An antibody Fv against a MerR-type helix-turn-helix protein

The target is an HTH merR-type domain-containing protein from Candidatus Roizmanbacteria, and the sequence used may be just one domain of it. Its binding site centres on a helix rich in lysine and arginine, together with the flanking loops. Every structure and binding effect described here is predicted by computer, and none is measured at the bench.

Target sequence: MSDKPKNQPSVSLDNLPDLMTIKEVSHLLRVSPLTIKRWGKKGKLPAIRINSRGDRRYKKEVILRLLGEEKKEE

Starting Fv: VH: QVQLVQSGSELKKPGASVKVSCKASGYTFKNYEMHWVRQAPGQGLEWMGWIFVENGKTTYADDFKGRFVFSLDTSVSTAYLQISSLKAEDTAVYYCARENERIGTVAYWGQGTLVTVSS VL: DIVMTQSPLSLPVTPGEPASISCKSSQSLYDDDADENLLAWYLQKPGQSPQLLIYWASNRASGVPDRFSGSGSGTDFTLKISRVEAEDVGVYYCKQFQDLQAFGQGTKLEIK

The predicted pose of the binder on its target:
């Protein structure tokens, strides 16, 4: 029974991997994976496809840029 | 707070054109999409499609490919729906809407714009 | 294109009674990346814009009373109101929000 309230991600931006999964991006930016996929389609957040299944990875530098923009909105 | 404020009602004749505006505030306009939804009098909601603001890419539902055009003026944070060659059956309330980014479905709605097309 | 079918289309209810609305999709609404069913419920009260009630089939939107609940998965979904109140009058829509999106036809809830 692990019911820790919304305390999932690592706390340091310096601990982020160079290539992040869609779930890691979703938690960091607090947006749905659907939004992230739609951002990929429009070129806002390009994904790197890493296998035959087409699994998505995201460059940390692009994520950090979006995080700065999200803070200004919020 | 996110707000979507639409232009006022329109009365048009068949064959004319109309341009409905949706002015956005409370967020960075270019970072989001805008949906359009139609509701004919006494009828249900119909998803018309969306426009991605940053690059202007559009997606239209099949029934709305043709006379319906989404556009933007990012300098005034405004999305537009233009309907050309108006028909009586275009009489409807037209809504703009934006997704909640945590959820992935529309959650913020304009107040709607009634377009009446009558001869 | 995913077709959304609601039933019933008209739902007269006595205040205090439960109500149940069905929504069926022509294809599964489960999304692997979200690990959620991409189904929402909206209420449009008379003279108002639609408002989000339920997202991901079963999550209540902020401010929505707990008498509203959603359930289901895949292609079969249900919205329940445990005790209908006068303010619940309006038209209820299910909506799938995968790539192309679509509403159900709507269910008009009326006080009898």
């Amino acid at each position: 029974m692990s019911d820790k309230p919304k305390n999932q991600p690592s706390v340091s931006l310096d601990n982020l991997p160079d290539l992040m999964t869609i779930k890691e991006v979703s938690h960091l930016l607090r947006v749905s994976p659907l939004t992230i996929k739609r951002w990929g389609k429009k070129g806002k957040l390009p994904a790197i496809r890493i296998n035959s299944r087409g699994d998505r990875r995201y460059k940390k530098e692009v994520i950090l840029r979006l995080l700065g923009e999200e803070k200004k909105e919020e | 707070q996110v707000q979507l404020v639409q232009s006022g009602s329109e009365l048009k004749k068949p064959g004319a054109s109309v341009k409905v505006s949706c002015k956005a505030s409370g967020y960075t306009f270019k970072n989001y999409e805008m949906h359009w939804v139609r509701q004919a009098p006494g009828q249900g909601l119909e998803w018309m499609g969306w426009i991605f603001v940053e690059n202007g890419k559009t997606t239209y539902a099949d029934d709305f490919k043709g006379r319906f055009v989404f556009s933007l003026d990012t300098s005034v944070s405004t999305a537009y729906l233009q309907i050309s060659s108006l028909k009586a059956e275009d009489t409807a309330v037209y809504y703009c809407a934006r997704e909640n980014e945590r959820i992935g479905t529309v959650a913020y709605w304009g107040q709607g714009t009634l377009v009446t097309v009558s001869s | 294109d995913i077709v959304m079918t609601q039933s019933p289309l008209s739902l007269p209810v006595t205040p205090g009674e439960p109500a149940s609305i069905s929504c069926k999709s022509s294809q599964s609404l489960y999304d692997d990346d979200a690990d959620e069913n991409l189904l929402a419920w909206y209420l449009q009260k008379p003279g108002q814009s639609p408002q989000l009630l339920i997202y991901w089939a079963s999550n209540r939107a902020s401010g929505v009373p707990d008498r509203f609940s959603g359930s289901g998965s895949g292609t079969d979904f249900t919205l329940k109101i445990s005790r209908v109140e006068a303010e619940d009058v309006g038209v209820y829509y299910c909506k799938q929000f995968q790539d192309l999106q679509a509403f159900g036809q709507g269910t008009k809830l009326e006080i009898k």

Along that helix the target presents nonpolar P33 and L34, then T35 and the basic K37, R38, K41 and K42. V31 and S32 lie in the loop before it, K44 in the loop after it, and R56 on a strand. Antibody positions are numbered sequentially along each chain. Each round makes one edit to the parent sequence, the best design so far, and is compared with it.

The first round edits light-chain D to Y at position 31, in CDR-L1, where the aspartate forms a salt bridge with the target's K37. The variant scores below the starting design. It yields no reliable binding pose, so its contacts are unknown, but losing a charge pair and adding a bulky ring could both be costly.

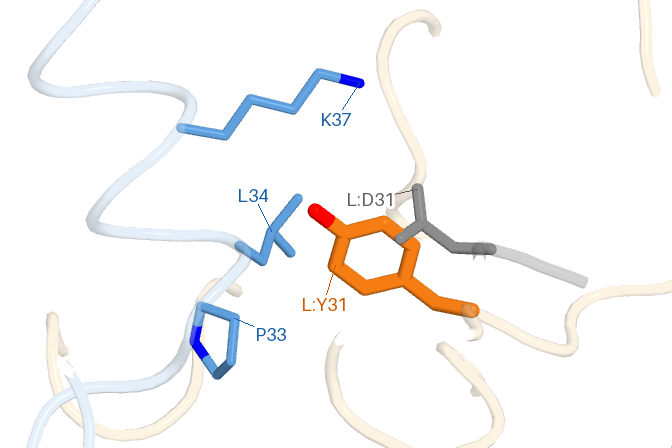
Light-chain D to Y at position 31, with the old side chain gray, the new one orange, and target P33, L34 and K37 blue. The close-ups each come from a single predicted structure, whose polar contacts are dashed; some don't hold up in repeat predictions, and the text doesn't count them.

In CDR-H3, heavy-chain E becomes L at position 101. The glutamate rests against target V31, and its backbone hydrogen-bonds to S32 and T35. Computed binding goes up, and this variant becomes the parent sequence. Leucine keeps those contacts and adds packing against T35, which suggests that a nonpolar side chain suits this uncharged patch better than a carboxylate. Elsewhere, heavy-chain E33 gains a salt bridge to target K42 and heavy-chain K57 a hydrogen bond to the backbone of target K41, and these may contribute.

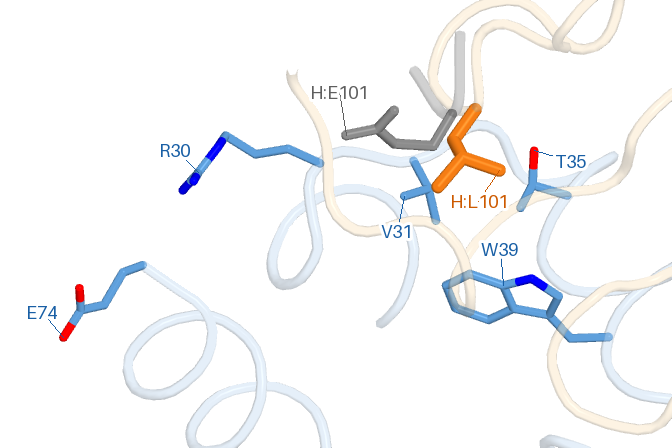
Heavy-chain E to L at position 101, with target V31, T35 and W39.

The next edit is heavy-chain K to H at position 57, in CDR-H2. Besides its bond to the K41 backbone, this lysine lies against target K42. The modelled interaction is essentially unchanged, and the lysine stays. Histidine only grazes K42 and lacks the hydrogen bond, so these contacts seem to count for little.

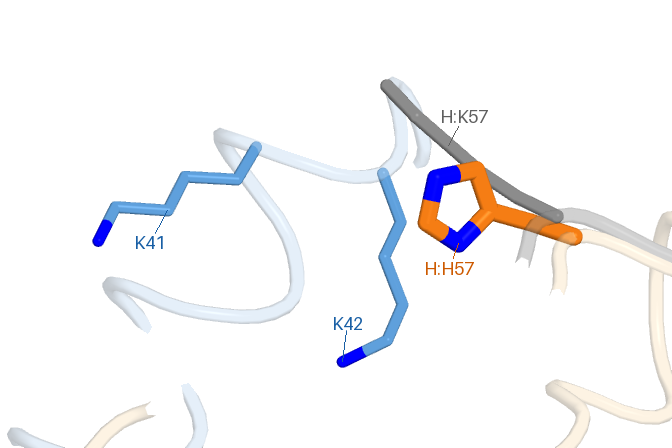
Heavy-chain K to H at position 57, with target K41 and K42.

Light-chain F changes to S at position 97, in CDR-L3. The phenylalanine ring sits against target L34 while its backbone hydrogen-bonds to R38. Computed binding goes down. Serine hardly reaches L34, and the bonds from light-chain positions 97 and 98 to R38 both disappear, along with some CDR-H2 packing. New contacts form with target S32 and P33, but they apparently cannot replace a ring covering the leucine.

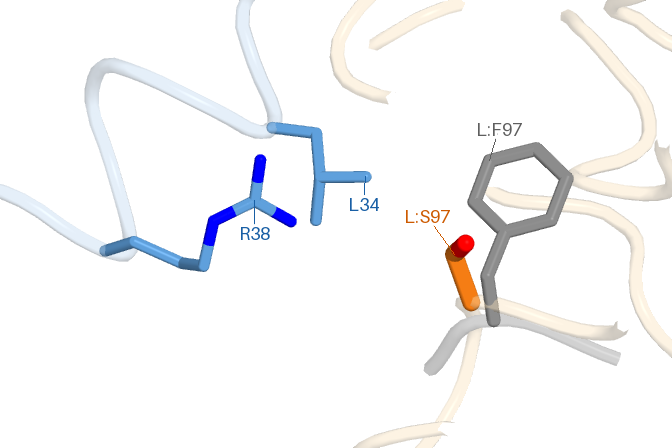
Light-chain F to S at position 97, with target L34 and R38.

Heavy-chain L to P at position 101 replaces the leucine that packs against target V31 and T35 and bonds through its backbone to S32 and T35. The variant scores level with the parent sequence, which keeps leucine. Proline reproduces all of these contacts. It has no backbone NH, so the hydrogen bonds presumably use the carbonyl oxygen, and either nonpolar side chain seems able to cover the patch.

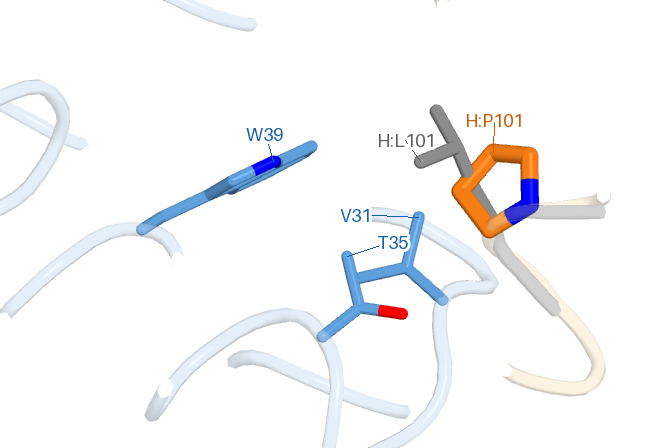
Heavy-chain L to P at position 101, with target V31, T35 and W39.

Another round takes light-chain D to E at position 99, a CDR-L3 residue that forms a salt bridge with target K41. Computed binding holds steady, and the aspartate is retained. Glutamate makes the same bridge, probably because the flexible lysine can adjust to one extra methylene group.

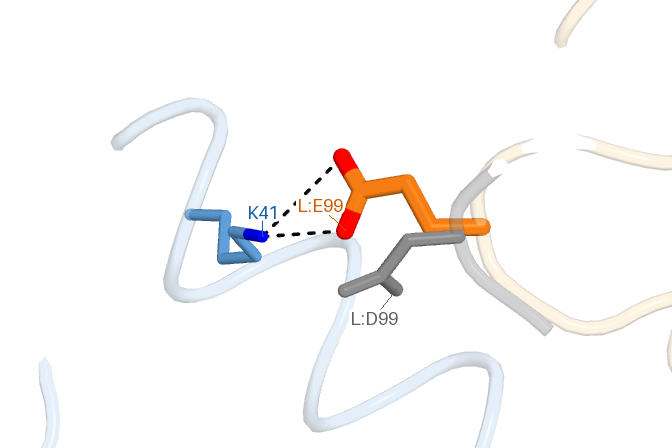
Light-chain D to E at position 99, with target K41.

Light-chain F to Y at position 97 adds a hydroxyl to the ring that covers target L34, at the residue whose backbone binds R38. The modelled interaction is about as strong as before, and the edit is not kept. Tyrosine preserves both contacts, so the shared six-membered ring appears to do the work.

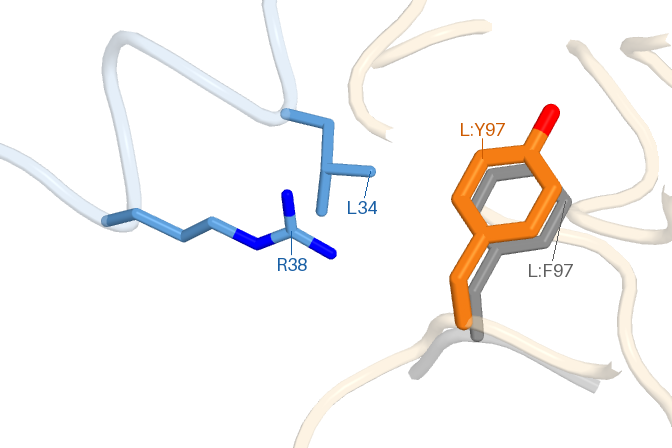
Light-chain F to Y at position 97, with target L34 and R38.

Next door, light-chain Q becomes D at position 98. The glutamine meets the target through a backbone hydrogen bond to R38. This variant scores about the same as the parent sequence and is set aside. Aspartate only brushes R38, with neither that bond nor a salt bridge. The bond seems dispensable, and placing an acid near an arginine does not ensure that they pair.

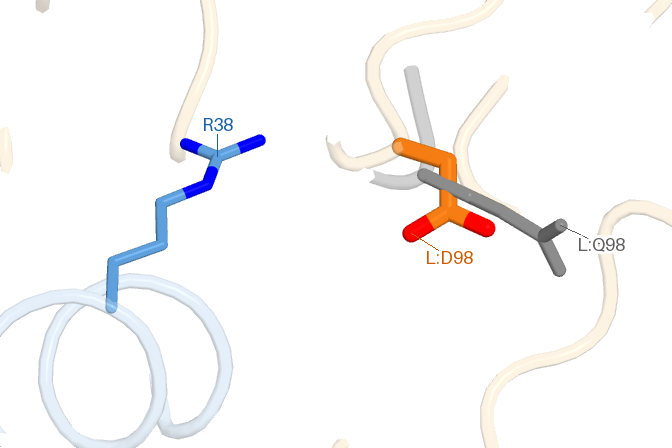
Light-chain Q to D at position 98, with target R38.

In CDR-L1, the edit is light-chain L to R at position 38, where the leucine packs against target L34. The modelled interaction gets much weaker. Arginine still touches L34, but it brings a positive charge close to target K37, and repulsion is a likely cause. Light-chain A34 gains contact with target P33, while light-chain Q98 loses its bond to R38 and heavy-chain E54 its packing against K44.

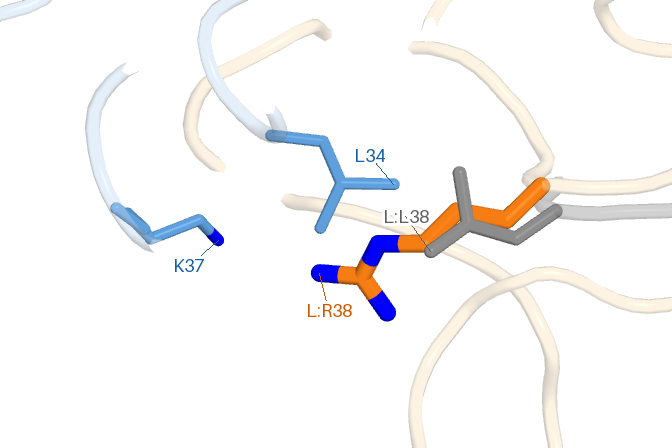
Light-chain L to R at position 38, with target L34 and K37.

In the same loop, light-chain D changes to V at position 33. The aspartate lies against target K37 and forms salt bridges with both K37 and R56. Computed binding goes up, and the valine joins heavy-chain L101 in the parent sequence. Both salt bridges are gone, but valine stays against K37 and also packs against target P33. Exposed charge pairs often give little net benefit because each partner must shed water, so a close nonpolar fit with the proline ring and the lysine's carbon chain may be worth more.

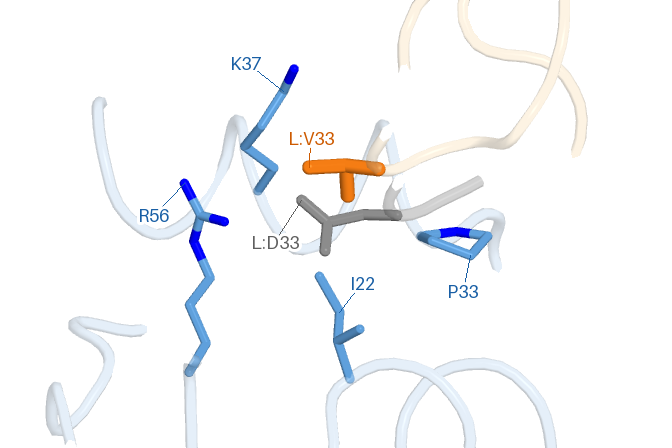
Light-chain D to V at position 33, with target P33, K37 and R56.

Heavy-chain K to T at position 30 alters a CDR-H1 residue that has no consistent contact with the target. Computed binding is much the same, and the lysine remains. Threonine makes no lasting contact either, as expected outside the interface. A hydrogen bond from the heavy-chain L101 backbone to target S32 drops out with no evident cost.

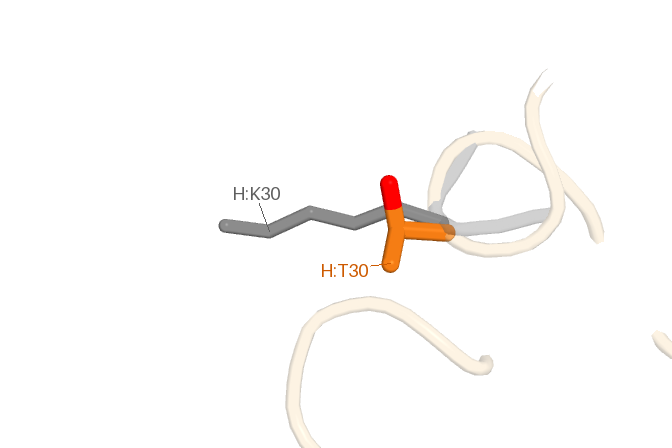
Heavy-chain K to T at position 30, with no target residue near enough to be drawn.

Light-chain F then becomes W at position 97, replacing the residue that packs against target L34 and bonds through its backbone to R38. The variant scores far below the parent sequence. No dependable pose emerges. Since tyrosine is tolerated here, a reasonable inference is that tryptophan's broader double ring does not fit the space.

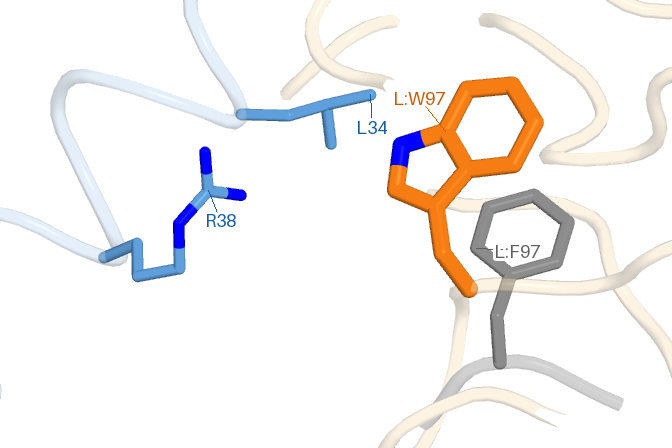
Light-chain F to W at position 97, with target L34 and R38.

The following round edits light-chain A to R at position 34, a CDR-L1 alanine in only glancing contact with target P33 and L34. Computed binding goes down sharply. The complex cannot be placed with confidence, leaving no contacts to explain the result. A long side chain may crowd the start of the target helix, and its positive charge is unlikely to help on a basic surface.

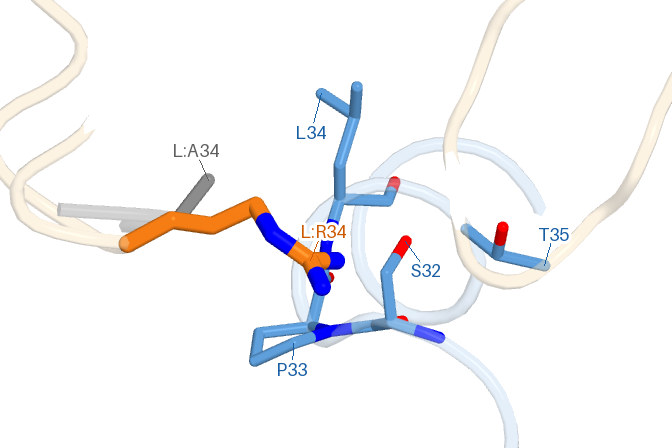
Light-chain A to R at position 34, overlaid on the parent sequence's pose, with target S32, P33, L34 and T35.

In CDR-H2, heavy-chain F changes to D at position 52. In the parent sequence this ring lies against target K42 and K44. The modelled interaction gets weaker. Aspartate forms a salt bridge with K42, but the ring's packing is lost. Heavy-chain W50 and E54 also lose their packing against K42 and K44 respectively, and heavy-chain N55 loses its hydrogen bond to the K42 backbone. The ring probably supports this whole cluster in a way that a charge pair cannot.

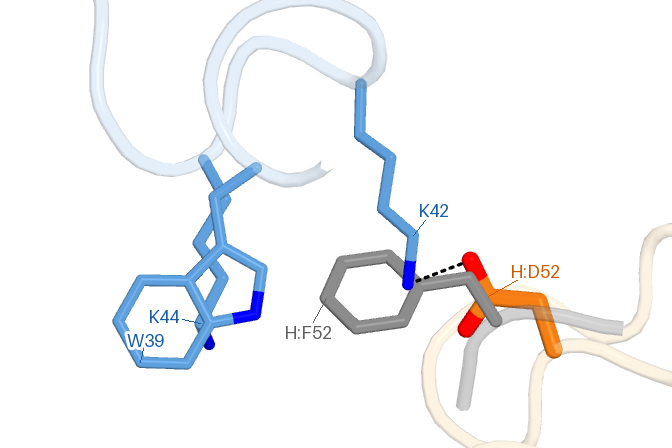
Heavy-chain F to D at position 52, with target W39, K42 and K44.

Light-chain A to W at position 34 puts an aromatic residue where alanine just skims target P33 and L34. This variant scores far below the parent sequence. Again there is no trustworthy pose. Neutral tryptophan and charged arginine are both large, so lack of room is the simplest explanation for the pair.

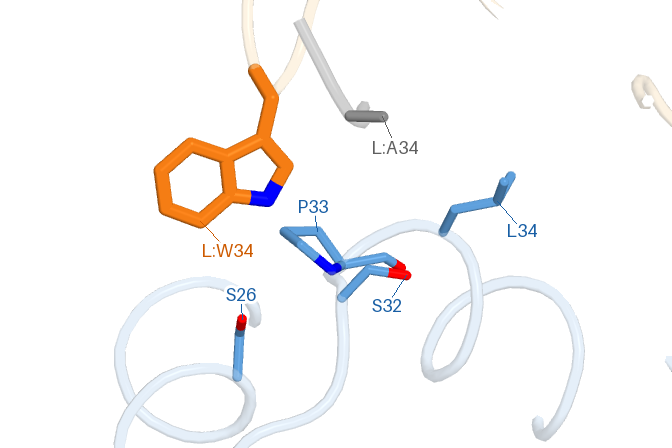
Light-chain A to W at position 34, overlaid on the parent sequence's pose, with target S32, P33 and L34.

Heavy-chain F to Q at position 52 exchanges the ring against target K42 and K44 for a neutral amide. Computed binding goes down. Glutamine packs against K42 but not K44, and the contacts of heavy-chain E54 and N55 are again lost, although heavy-chain E99 gains a salt bridge to target R38. A slender polar chain seems a poor substitute for an aromatic face, which can support the carbon chains of both lysines.

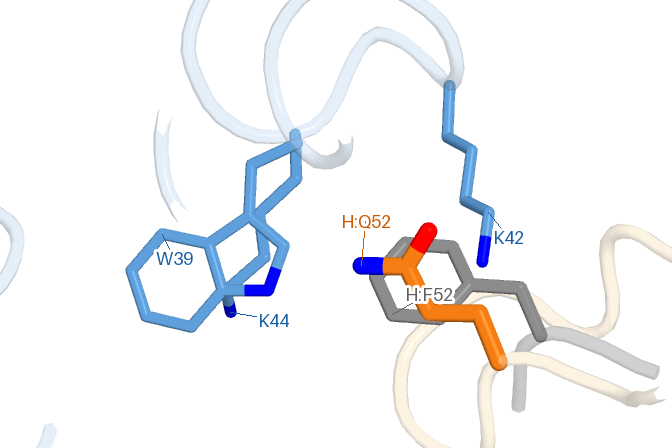
Heavy-chain F to Q at position 52, with target W39, K42 and K44.

Heavy-chain F to N at position 52 puts a shorter amide in place of the same ring beside target K42 and K44. The modelled interaction gets far weaker. Asparagine scarcely meets K42, and the same heavy-chain E54 and N55 contacts vanish. It has neither aspartate's charge nor glutamine's reach, which may explain why it fares the worst of these replacements.

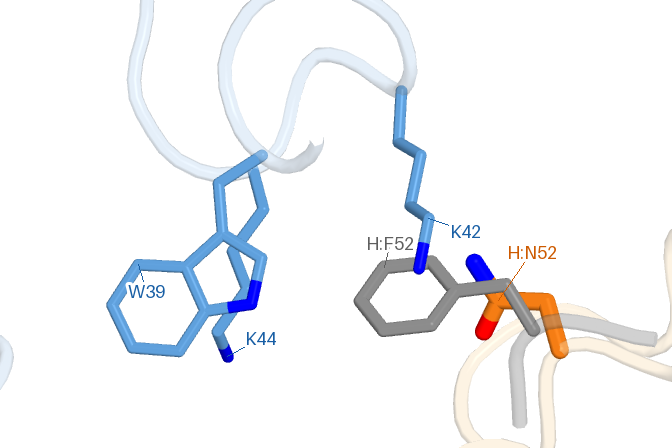
Heavy-chain F to N at position 52, with target W39, K42 and K44.

Light-chain V becomes P at position 33, where valine packs against target P33 and K37. The variant scores below the parent sequence, so valine stays. Proline makes only faint contact with target P33, K37 and R56, and a hydrogen bond from heavy-chain L101 to target S32 is lost. Nonpolar character alone appears insufficient here, perhaps because proline's closed ring cannot reach as valine does or because it reshapes the loop.

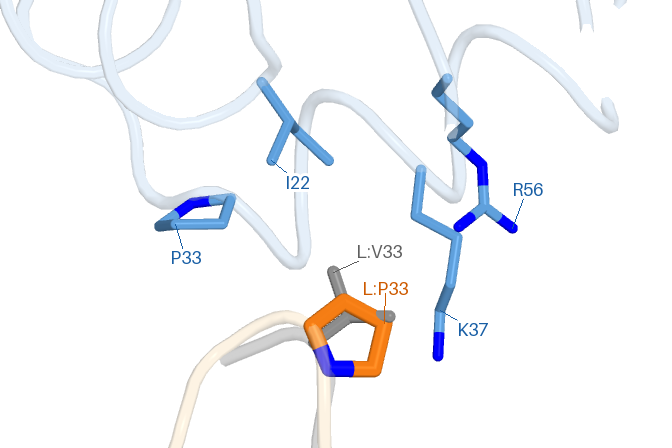
Light-chain V to P at position 33, with target P33, K37 and R56.

The best design overall carries two edits, heavy-chain E to L at position 101 and light-chain D to V at position 33. Its computed binding is far stronger than that of the starting design, and its interface is predicted with moderate confidence.

Final Fv: VH: QVQLVQSGSELKKPGASVKVSCKASGYTFKNYEMHWVRQAPGQGLEWMGWIFVENGKTTYADDFKGRFVFSLDTSVSTAYLQISSLKAEDTAVYYCARENLRIGTVAYWGQGTLVTVSS VL: DIVMTQSPLSLPVTPGEPASISCKSSQSLYDDVADENLLAWYLQKPGQSPQLLIYWASNRASGVPDRFSGSGSGTDFTLKISRVEAEDVGVYYCKQFQDLQAFGQGTKLEIK

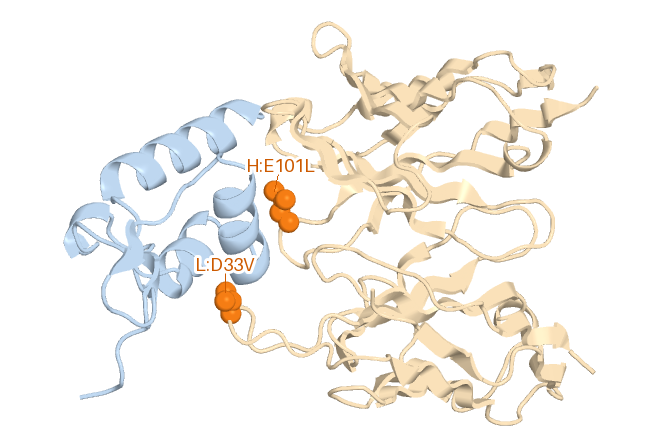
The whole final complex, with the target pale blue, the binder pale orange, and the side chains that differ from the start as orange spheres.

Basic as this site is, the predictions favor well-fitted nonpolar side chains at several key positions. These are leucine or proline at heavy-chain 101 against target V31 and T35, and valine at light-chain 33 against P33 and K37. Target L34 is best met by leucine at light-chain 38 and phenylalanine or tyrosine at light-chain 97, and K42 and K44 by phenylalanine at heavy-chain 52. The predictions also favor keeping light-chain D31 paired with K37, while either acid serves at light-chain 99 opposite K41. Heavy-chain 30 and 57 and light-chain 98 tolerate the edits tried.

The models disfavor bulky residues at light-chain 34, serine or tryptophan at light-chain 97, proline at light-chain 33, polar replacements for heavy-chain F52, and a positive charge at light-chain 38 beside target K37. In these predictions, a salt bridge is worth keeping in some places, but not at the expense of close packing.